# Mutating a nanobody against ribosomal protein bS16

The target is small ribosomal subunit protein bS16 from unclassified Candidatus Omnitrophota.

Target sequence: MAAVIRLKRLGTKKKPHQRIIVIDSHKGRDMKAIEELGFYDPTKTPAFGNLKKERILHWIKMGAKPSPAVANIFRKSGII

Starting nanobody, numbered sequentially along the chain: QVQLVESGGGLVQAGGTLKLSCAASGSTSSIDNMAWYRQAPGKQRELVASILADVFIDYADSVKGRFTISKDNAENTLYLRMNSLKPEDTAVYYCKASSYTDYYTTRYWGQGTQVTVSS

Co-folded model of the target and the binder:
Amino acid sequence: MAAVIRLKRLGTKKKPHQRIIVIDSHKGRDMKAIEELGFYDPTKTPAFGNLKKERILHWIKMGAKPSPAVANIFRKSGII
Amino acid sequence: QVQLVESGGGLVQAGGTLKLSCAASGSTSSIDNMAWYRQAPGKQRELVASILADVFIDYADSVKGRFTISKDNAENTLYLRMNSLKPEDTAVYYCKASSYTDYYTTRYWGQGTQVTVSS
């Protein structure tokens, strides 16, 4: 199973924000999140929150691949 | 409960190679992330390379293609092989280990090992 961890855009035109999600790269990857791991809102300081560190570690151990944007969030949050 | 001891630093000419080691002891089964940081005089400590969950490796752009991080889980030792060294790589290199729960992040740092690259 090839899972990825990426950002999913949510919110309104006035208040866009994104969720950090796990998705199966072989299925409808824009439609179905396996799990939500946190959020990203570039209008806030810090721009990330509610990071589920143990769940992030679980998915990384299962071979999930973070997108470059998610990897950057991991660096800024101190997960890395 | 985790102790980190770096070794392998030294003086080397530009273009040279060094291999750093970081021996971890204590409650090592709880370690979720290991990383190398470096700090040059007058600069902030910066990430060089990391291994998250023994699977996800990340490198600073300035060292990609030149440095290789690896870990020997049987020896609980983190390595950094540094090739094509430049004077800009001169710094104290620190080993970091992190342990996470939903409530805490616990970080452990080594004392550092000096790397000096002469031109």

Every structure and binding effect described here is computed, and none has been measured.

1. What does N33F do in the nanobody's CDR1? It gives a poorer predicted binder than the starting design, which remains the parent sequence. N33 only grazes target I79 and I80. Phenylalanine might seem a good partner for these isoleucines, but the mutant has no reliably modelled binding mode. The ring may need more room than the site offers.

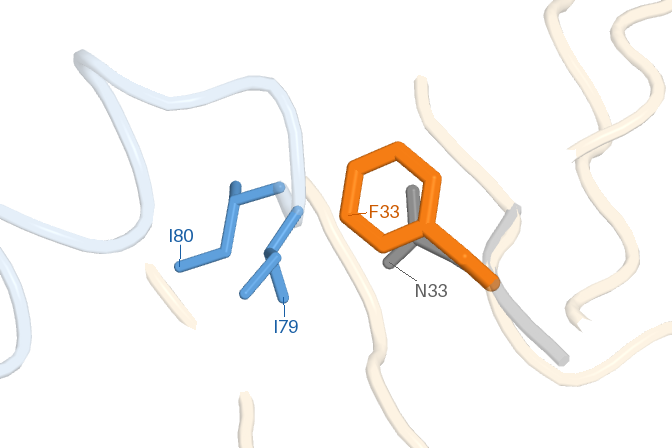
N33F laid onto the parent's pose near target I79 and I80, with the old side chain gray, the new one orange and target residues blue. The close-ups each come from a single predicted structure, whose polar contacts are dashed; only those that persist from model to model count as bonds in the text.

2. How does N33Q fare at the same position? This mutant is also a poorer predicted binder and is dropped. Glutamine keeps the amide but adds a methylene group, and the light touch on target I79 and I80 gives way to an uncertain placement. Side-chain length may therefore matter even when polarity is preserved.

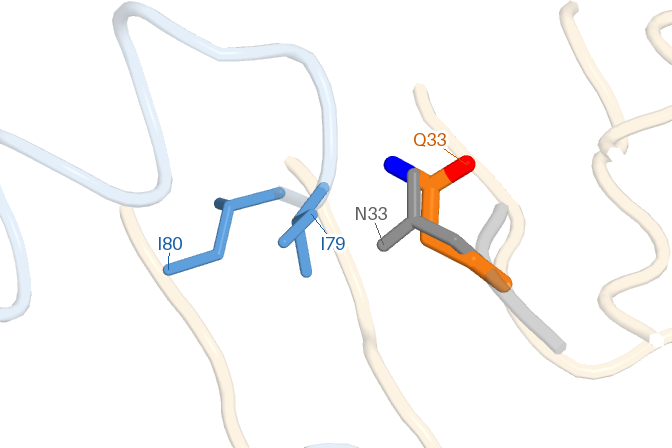
N33Q beside target I79 and I80.

3. What follows from reversing a charge in CDR2 with D58R? The result is a poorer predicted binder, so D58 stays. The aspartate lies against target R75 and forms a salt bridge with it. Arginine would bring like charges together, a plausible cost, although no dependable complex emerges to confirm this.

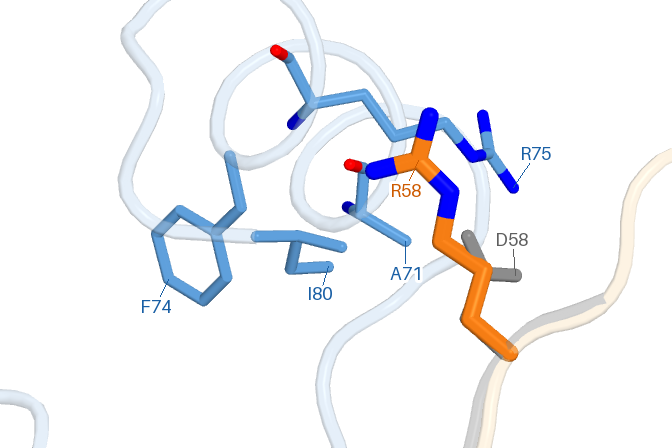
D58R superimposed on the parent's pose, with target A71, F74, R75 and I80.

4. What is the effect of S50W, also in CDR2? The mutant is a poorer predicted binder and is set aside. S50 just reaches target I80, whereas the tryptophan version cannot be placed on the target with confidence. A faint contact need not mean spare room, and the large indole may crowd the surrounding interface.

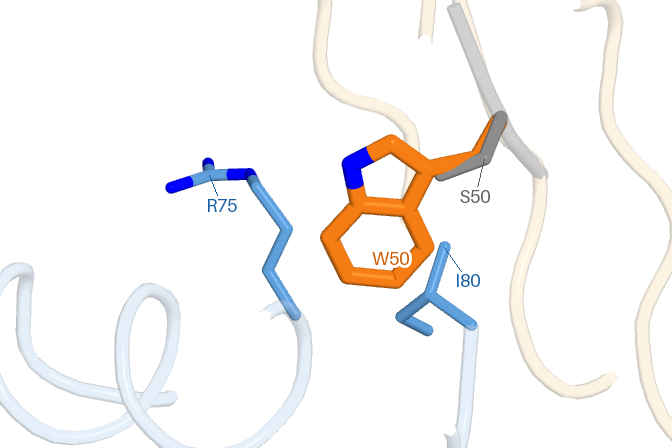
S50W with target R75 and I80.

5. How does the CDR2 mutation L52F compare with the parent sequence? It makes a poorer predicted binder, and leucine is kept. L52 nestles against target L57 and I79, while the mutant has no well-defined binding mode. Both side chains are hydrophobic, so shape is the likelier issue: a flat ring may fit these aliphatic neighbours less well than a branched chain does.

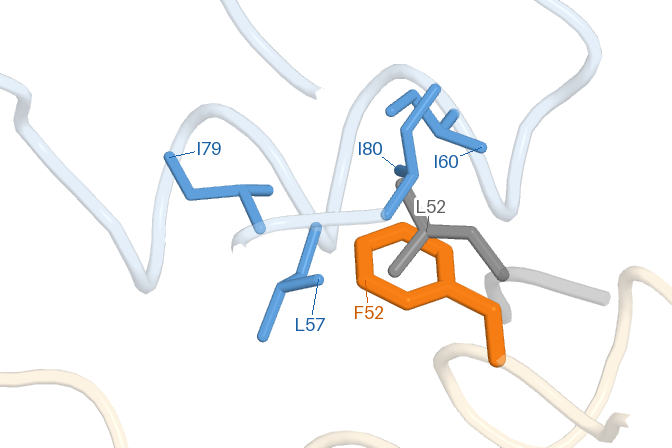
L52F among target L57, I60, I79 and I80.

6. What happens when D58N neutralizes the nanobody's aspartate? This too is a poorer predicted binder and is not retained. Asparagine is about the same size but cannot form the salt bridge to target R75, and the modelled complex becomes unreliable. This parent sequence may lean on the charge pair, with a small amide offering little in exchange.

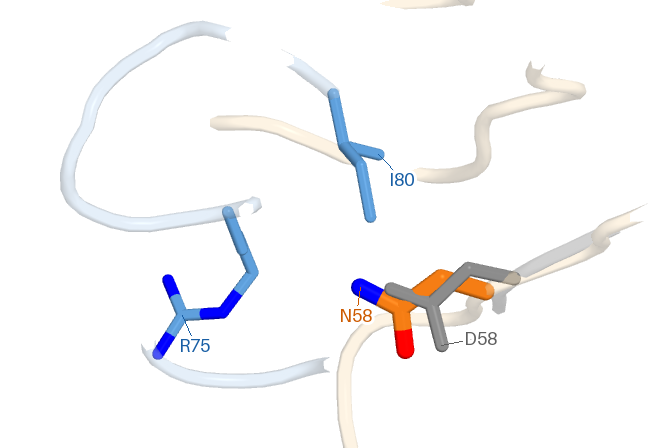
D58N next to target R75 and I80.

7. What does T105D do in CDR3? It yields a comparable predicted binder, leaving the parent sequence unchanged. T105 hydrogen-bonds to target K53, and the aspartate instead rests against that lysine and forms a salt bridge. One polar interaction replaces another, and the cost of stripping water from the new charge may offset its attraction.

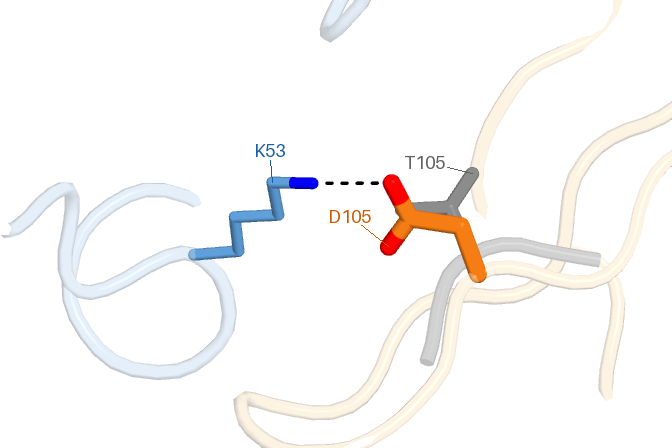
T105D with target K53.

8. Where does N33Y leave the design? It is a poorer predicted binder, so N33 remains. The asparagine's glancing contact with target I79 and I80 is again replaced by an uncertain pose. Phenylalanine, glutamine and tyrosine differ in polarity but are all larger than asparagine, which suggests limited space.

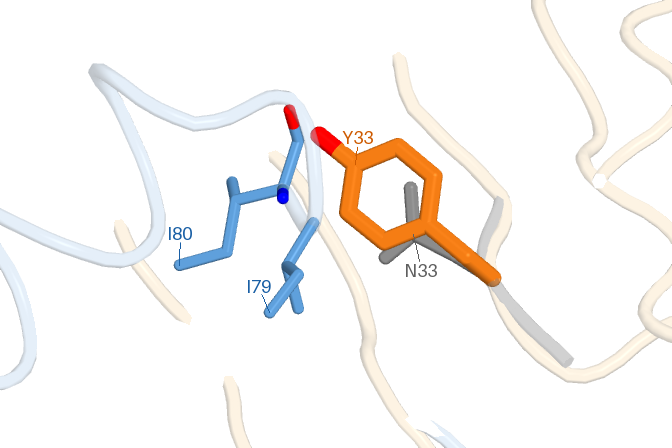
N33Y overlaid on the parent's pose beside target I79 and I80.

9. How does F56W in CDR2 perform? It gives a far better predicted binder and becomes the parent sequence. F56 contacts target P66, A71 and I80. Tryptophan keeps these partners and also reaches I60 and F74, so its broader ring appears to fill the hydrophobic patch more completely. Nearby, nanobody S50 now sits against target I80, and nanobody L52 gains I60 and I80. Nanobody Y100 loses its hydrogen bond to the target's G78 backbone, apparently a modest price.

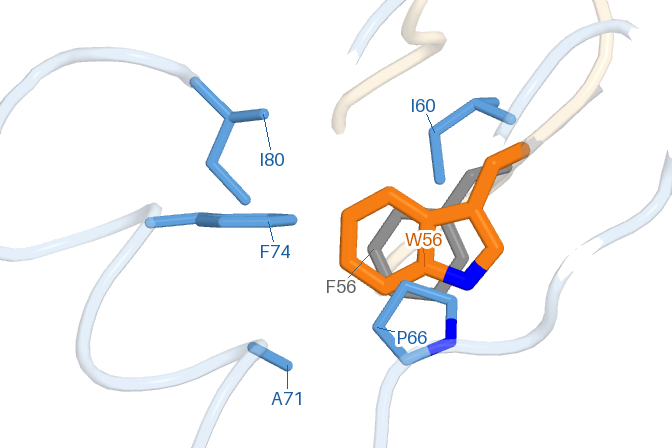
F56W amid target I60, P66, A71, F74 and I80.

10. What comes of adding K96L in CDR3? The mutant is a better predicted binder and takes over as the parent sequence. K96 hydrogen-bonds to the backbone of target I80, whereas leucine merely brushes that residue. Nanobody N33 now bonds to the I80 backbone instead, and nanobody Y100 loses its packing against target I79. These contacts do not clearly explain the gain, though removing a charge from beside a hydrophobic surface may help.

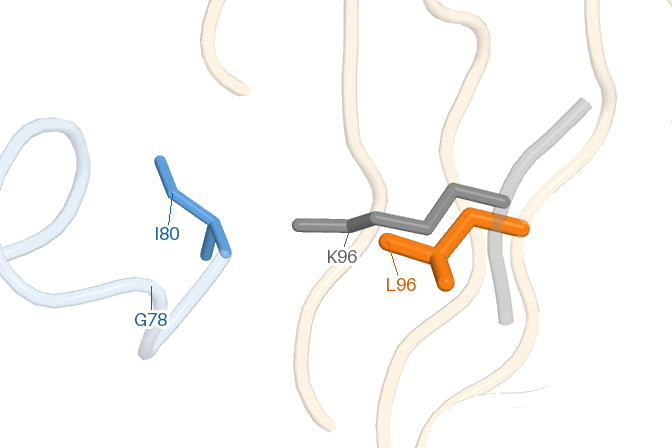
K96L near target G78 and I80.

11. What does D32V do in CDR1? It produces a far poorer predicted binder and is discarded. D32 lies against target L57, which makes valine look like a natural match, yet no credible complex is obtained. The old contact leaves this unexplained. The aspartate may support a loop shape that the branched valine disturbs.

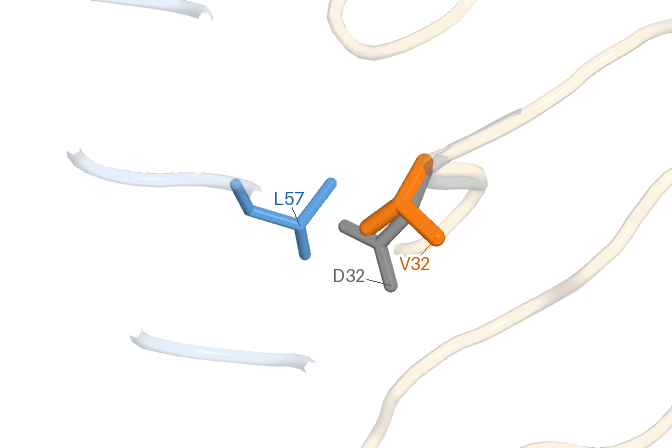
D32V laid onto the parent's pose beside target L57.

12. How does A53W in CDR2 turn out? This mutant is a far poorer predicted binder, so alanine is retained. A53 sits against I60 and K61 on a target helix, while the tryptophan version has no dependable placement. If a methyl group already spans the gap, an indole probably forces the two surfaces apart.

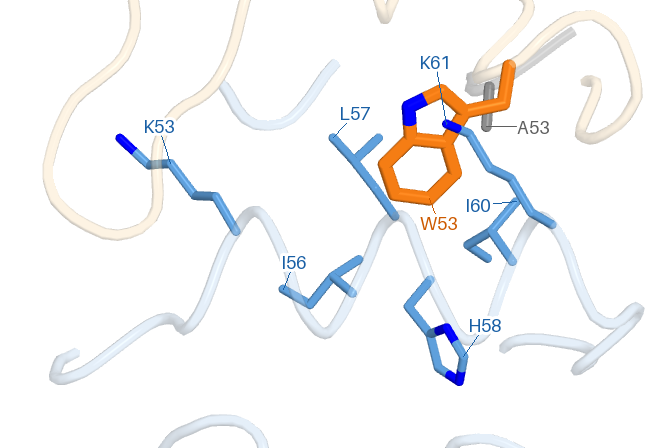
A53W superimposed on the parent's pose, with target K53, I56, L57, H58, I60 and K61.

13. What is the effect of trimming a CDR2 side chain with V55A? The mutant is about as good a predicted binder as the parent sequence, which keeps V55. Alanine still contacts target I60, as valine does, and nanobody Y100 regains contact with target I79. Valine's extra methyl groups seem to contribute little.

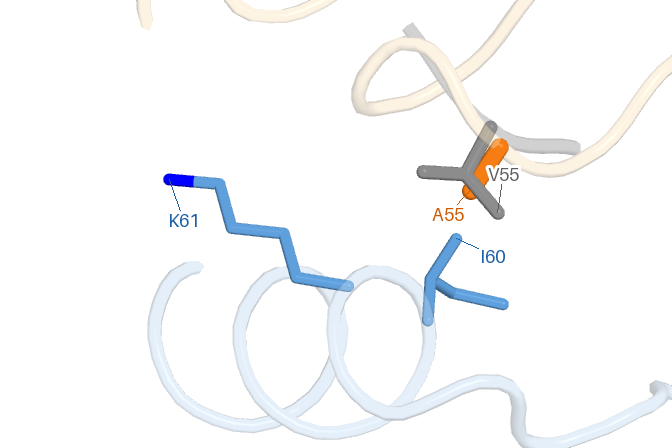
V55A beside target I60 and K61.

14. How does W56Y compare with the parent sequence? It is a far poorer predicted binder, and W56 stays. Tyrosine holds on to target P66 and I80 but loses I60, A71 and F74. Target I80 also loses its hydrogen bond and packing with nanobody N33, and its contact with framework L47. Nanobody L52 and Y100 pick up target I79, and nanobody D102 meets target E54, without making up the difference. As phenylalanine also trails tryptophan, ring size probably matters, and a hydroxyl may be unwelcome in so nonpolar a patch.

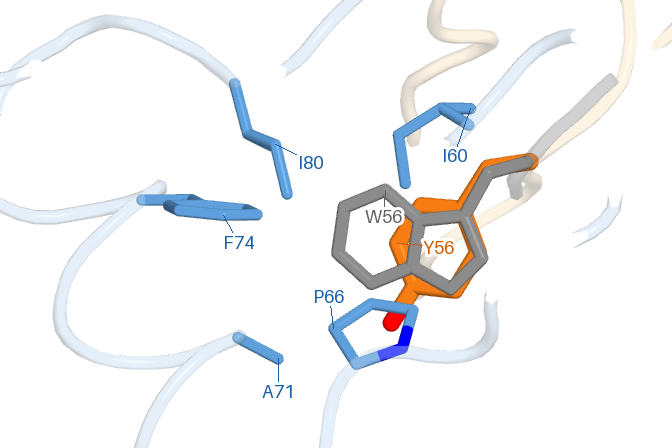
W56Y with target I60, P66, A71, F74 and I80.

15. What does Y100L do in CDR3? It gives a better predicted binder and becomes the parent sequence. Y100 rests on target K53 and L57 and hydrogen-bonds to the I79 backbone. Leucine gives up that bond but packs against I79 as well as K53 and L57. Nanobody L52 also gains I79. The backbone of nanobody T101 now hydrogen-bonds to target K53, and nanobody D102 bonds to that lysine's backbone. The smaller side chain may let the loop settle more snugly against the helix.

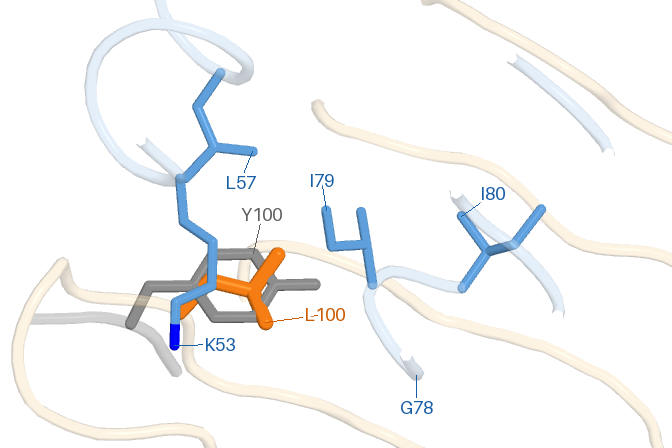
Y100L among target K53, L57, G78, I79 and I80.

16. What happens with D58Y in CDR2? The mutant is a similar predicted binder and is not carried forward. D58 forms its salt bridge with target R75 and by now also touches I80. Tyrosine loses the bridge, keeps I80 and reaches A71, so added packing may compensate for the lost charge pair. The bridge is dispensable in this setting, though arginine and asparagine were tried in an earlier parent sequence and cannot be compared directly.

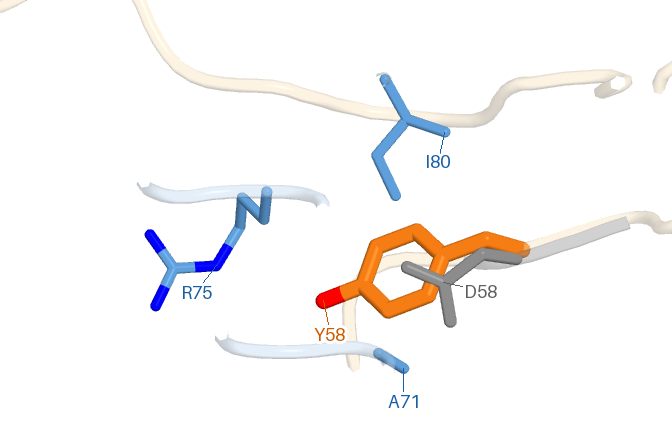
D58Y with target A71, R75 and I80.

The best design overall is F56W+K96L+Y100L, a far better predicted binder than the starting nanobody, with a confidently modelled interface.

Final sequence: QVQLVESGGGLVQAGGTLKLSCAASGSTSSIDNMAWYRQAPGKQRELVASILADVWIDYADSVKGRFTISKDNAENTLYLRMNSLKPEDTAVYYCLASSLTDYYTTRYWGQGTQVTVSS

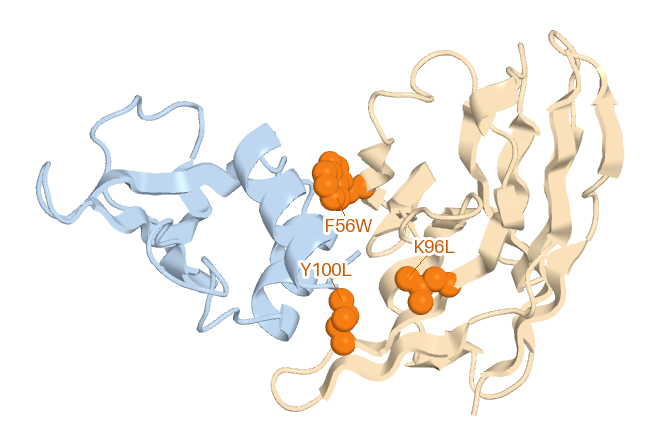
The whole final complex, with the target pale blue, the nanobody pale orange and the side chains that differ from the start as orange spheres.

For this target, the predictions favor close hydrophobic packing with polar contacts around it. Nanobody position 56 is best served by tryptophan, which spans target I60, P66, A71, F74 and I80. Leucines at nanobody positions 52 and 100 cover target L57 and I79, and leucine is preferred to lysine at 96, beside target I80. Around these, the nanobody's CDR3 hydrogen-bonds to target K53, E54 and G78, its framework Y37 bonds to the target's I80 backbone, and its D58 pairs with target R75.

On the nanobody, the predictions allow valine or alanine at 55, threonine or aspartate at 105, and aspartate or tyrosine at 58. They favor keeping D32 and the compact N33, S50 and A53. The changes they argue against are larger side chains at 33, tryptophan at 50 or 53, phenylalanine at 52, valine at 32, a smaller aromatic ring at 56 and, at least in the starting design, arginine or asparagine at 58.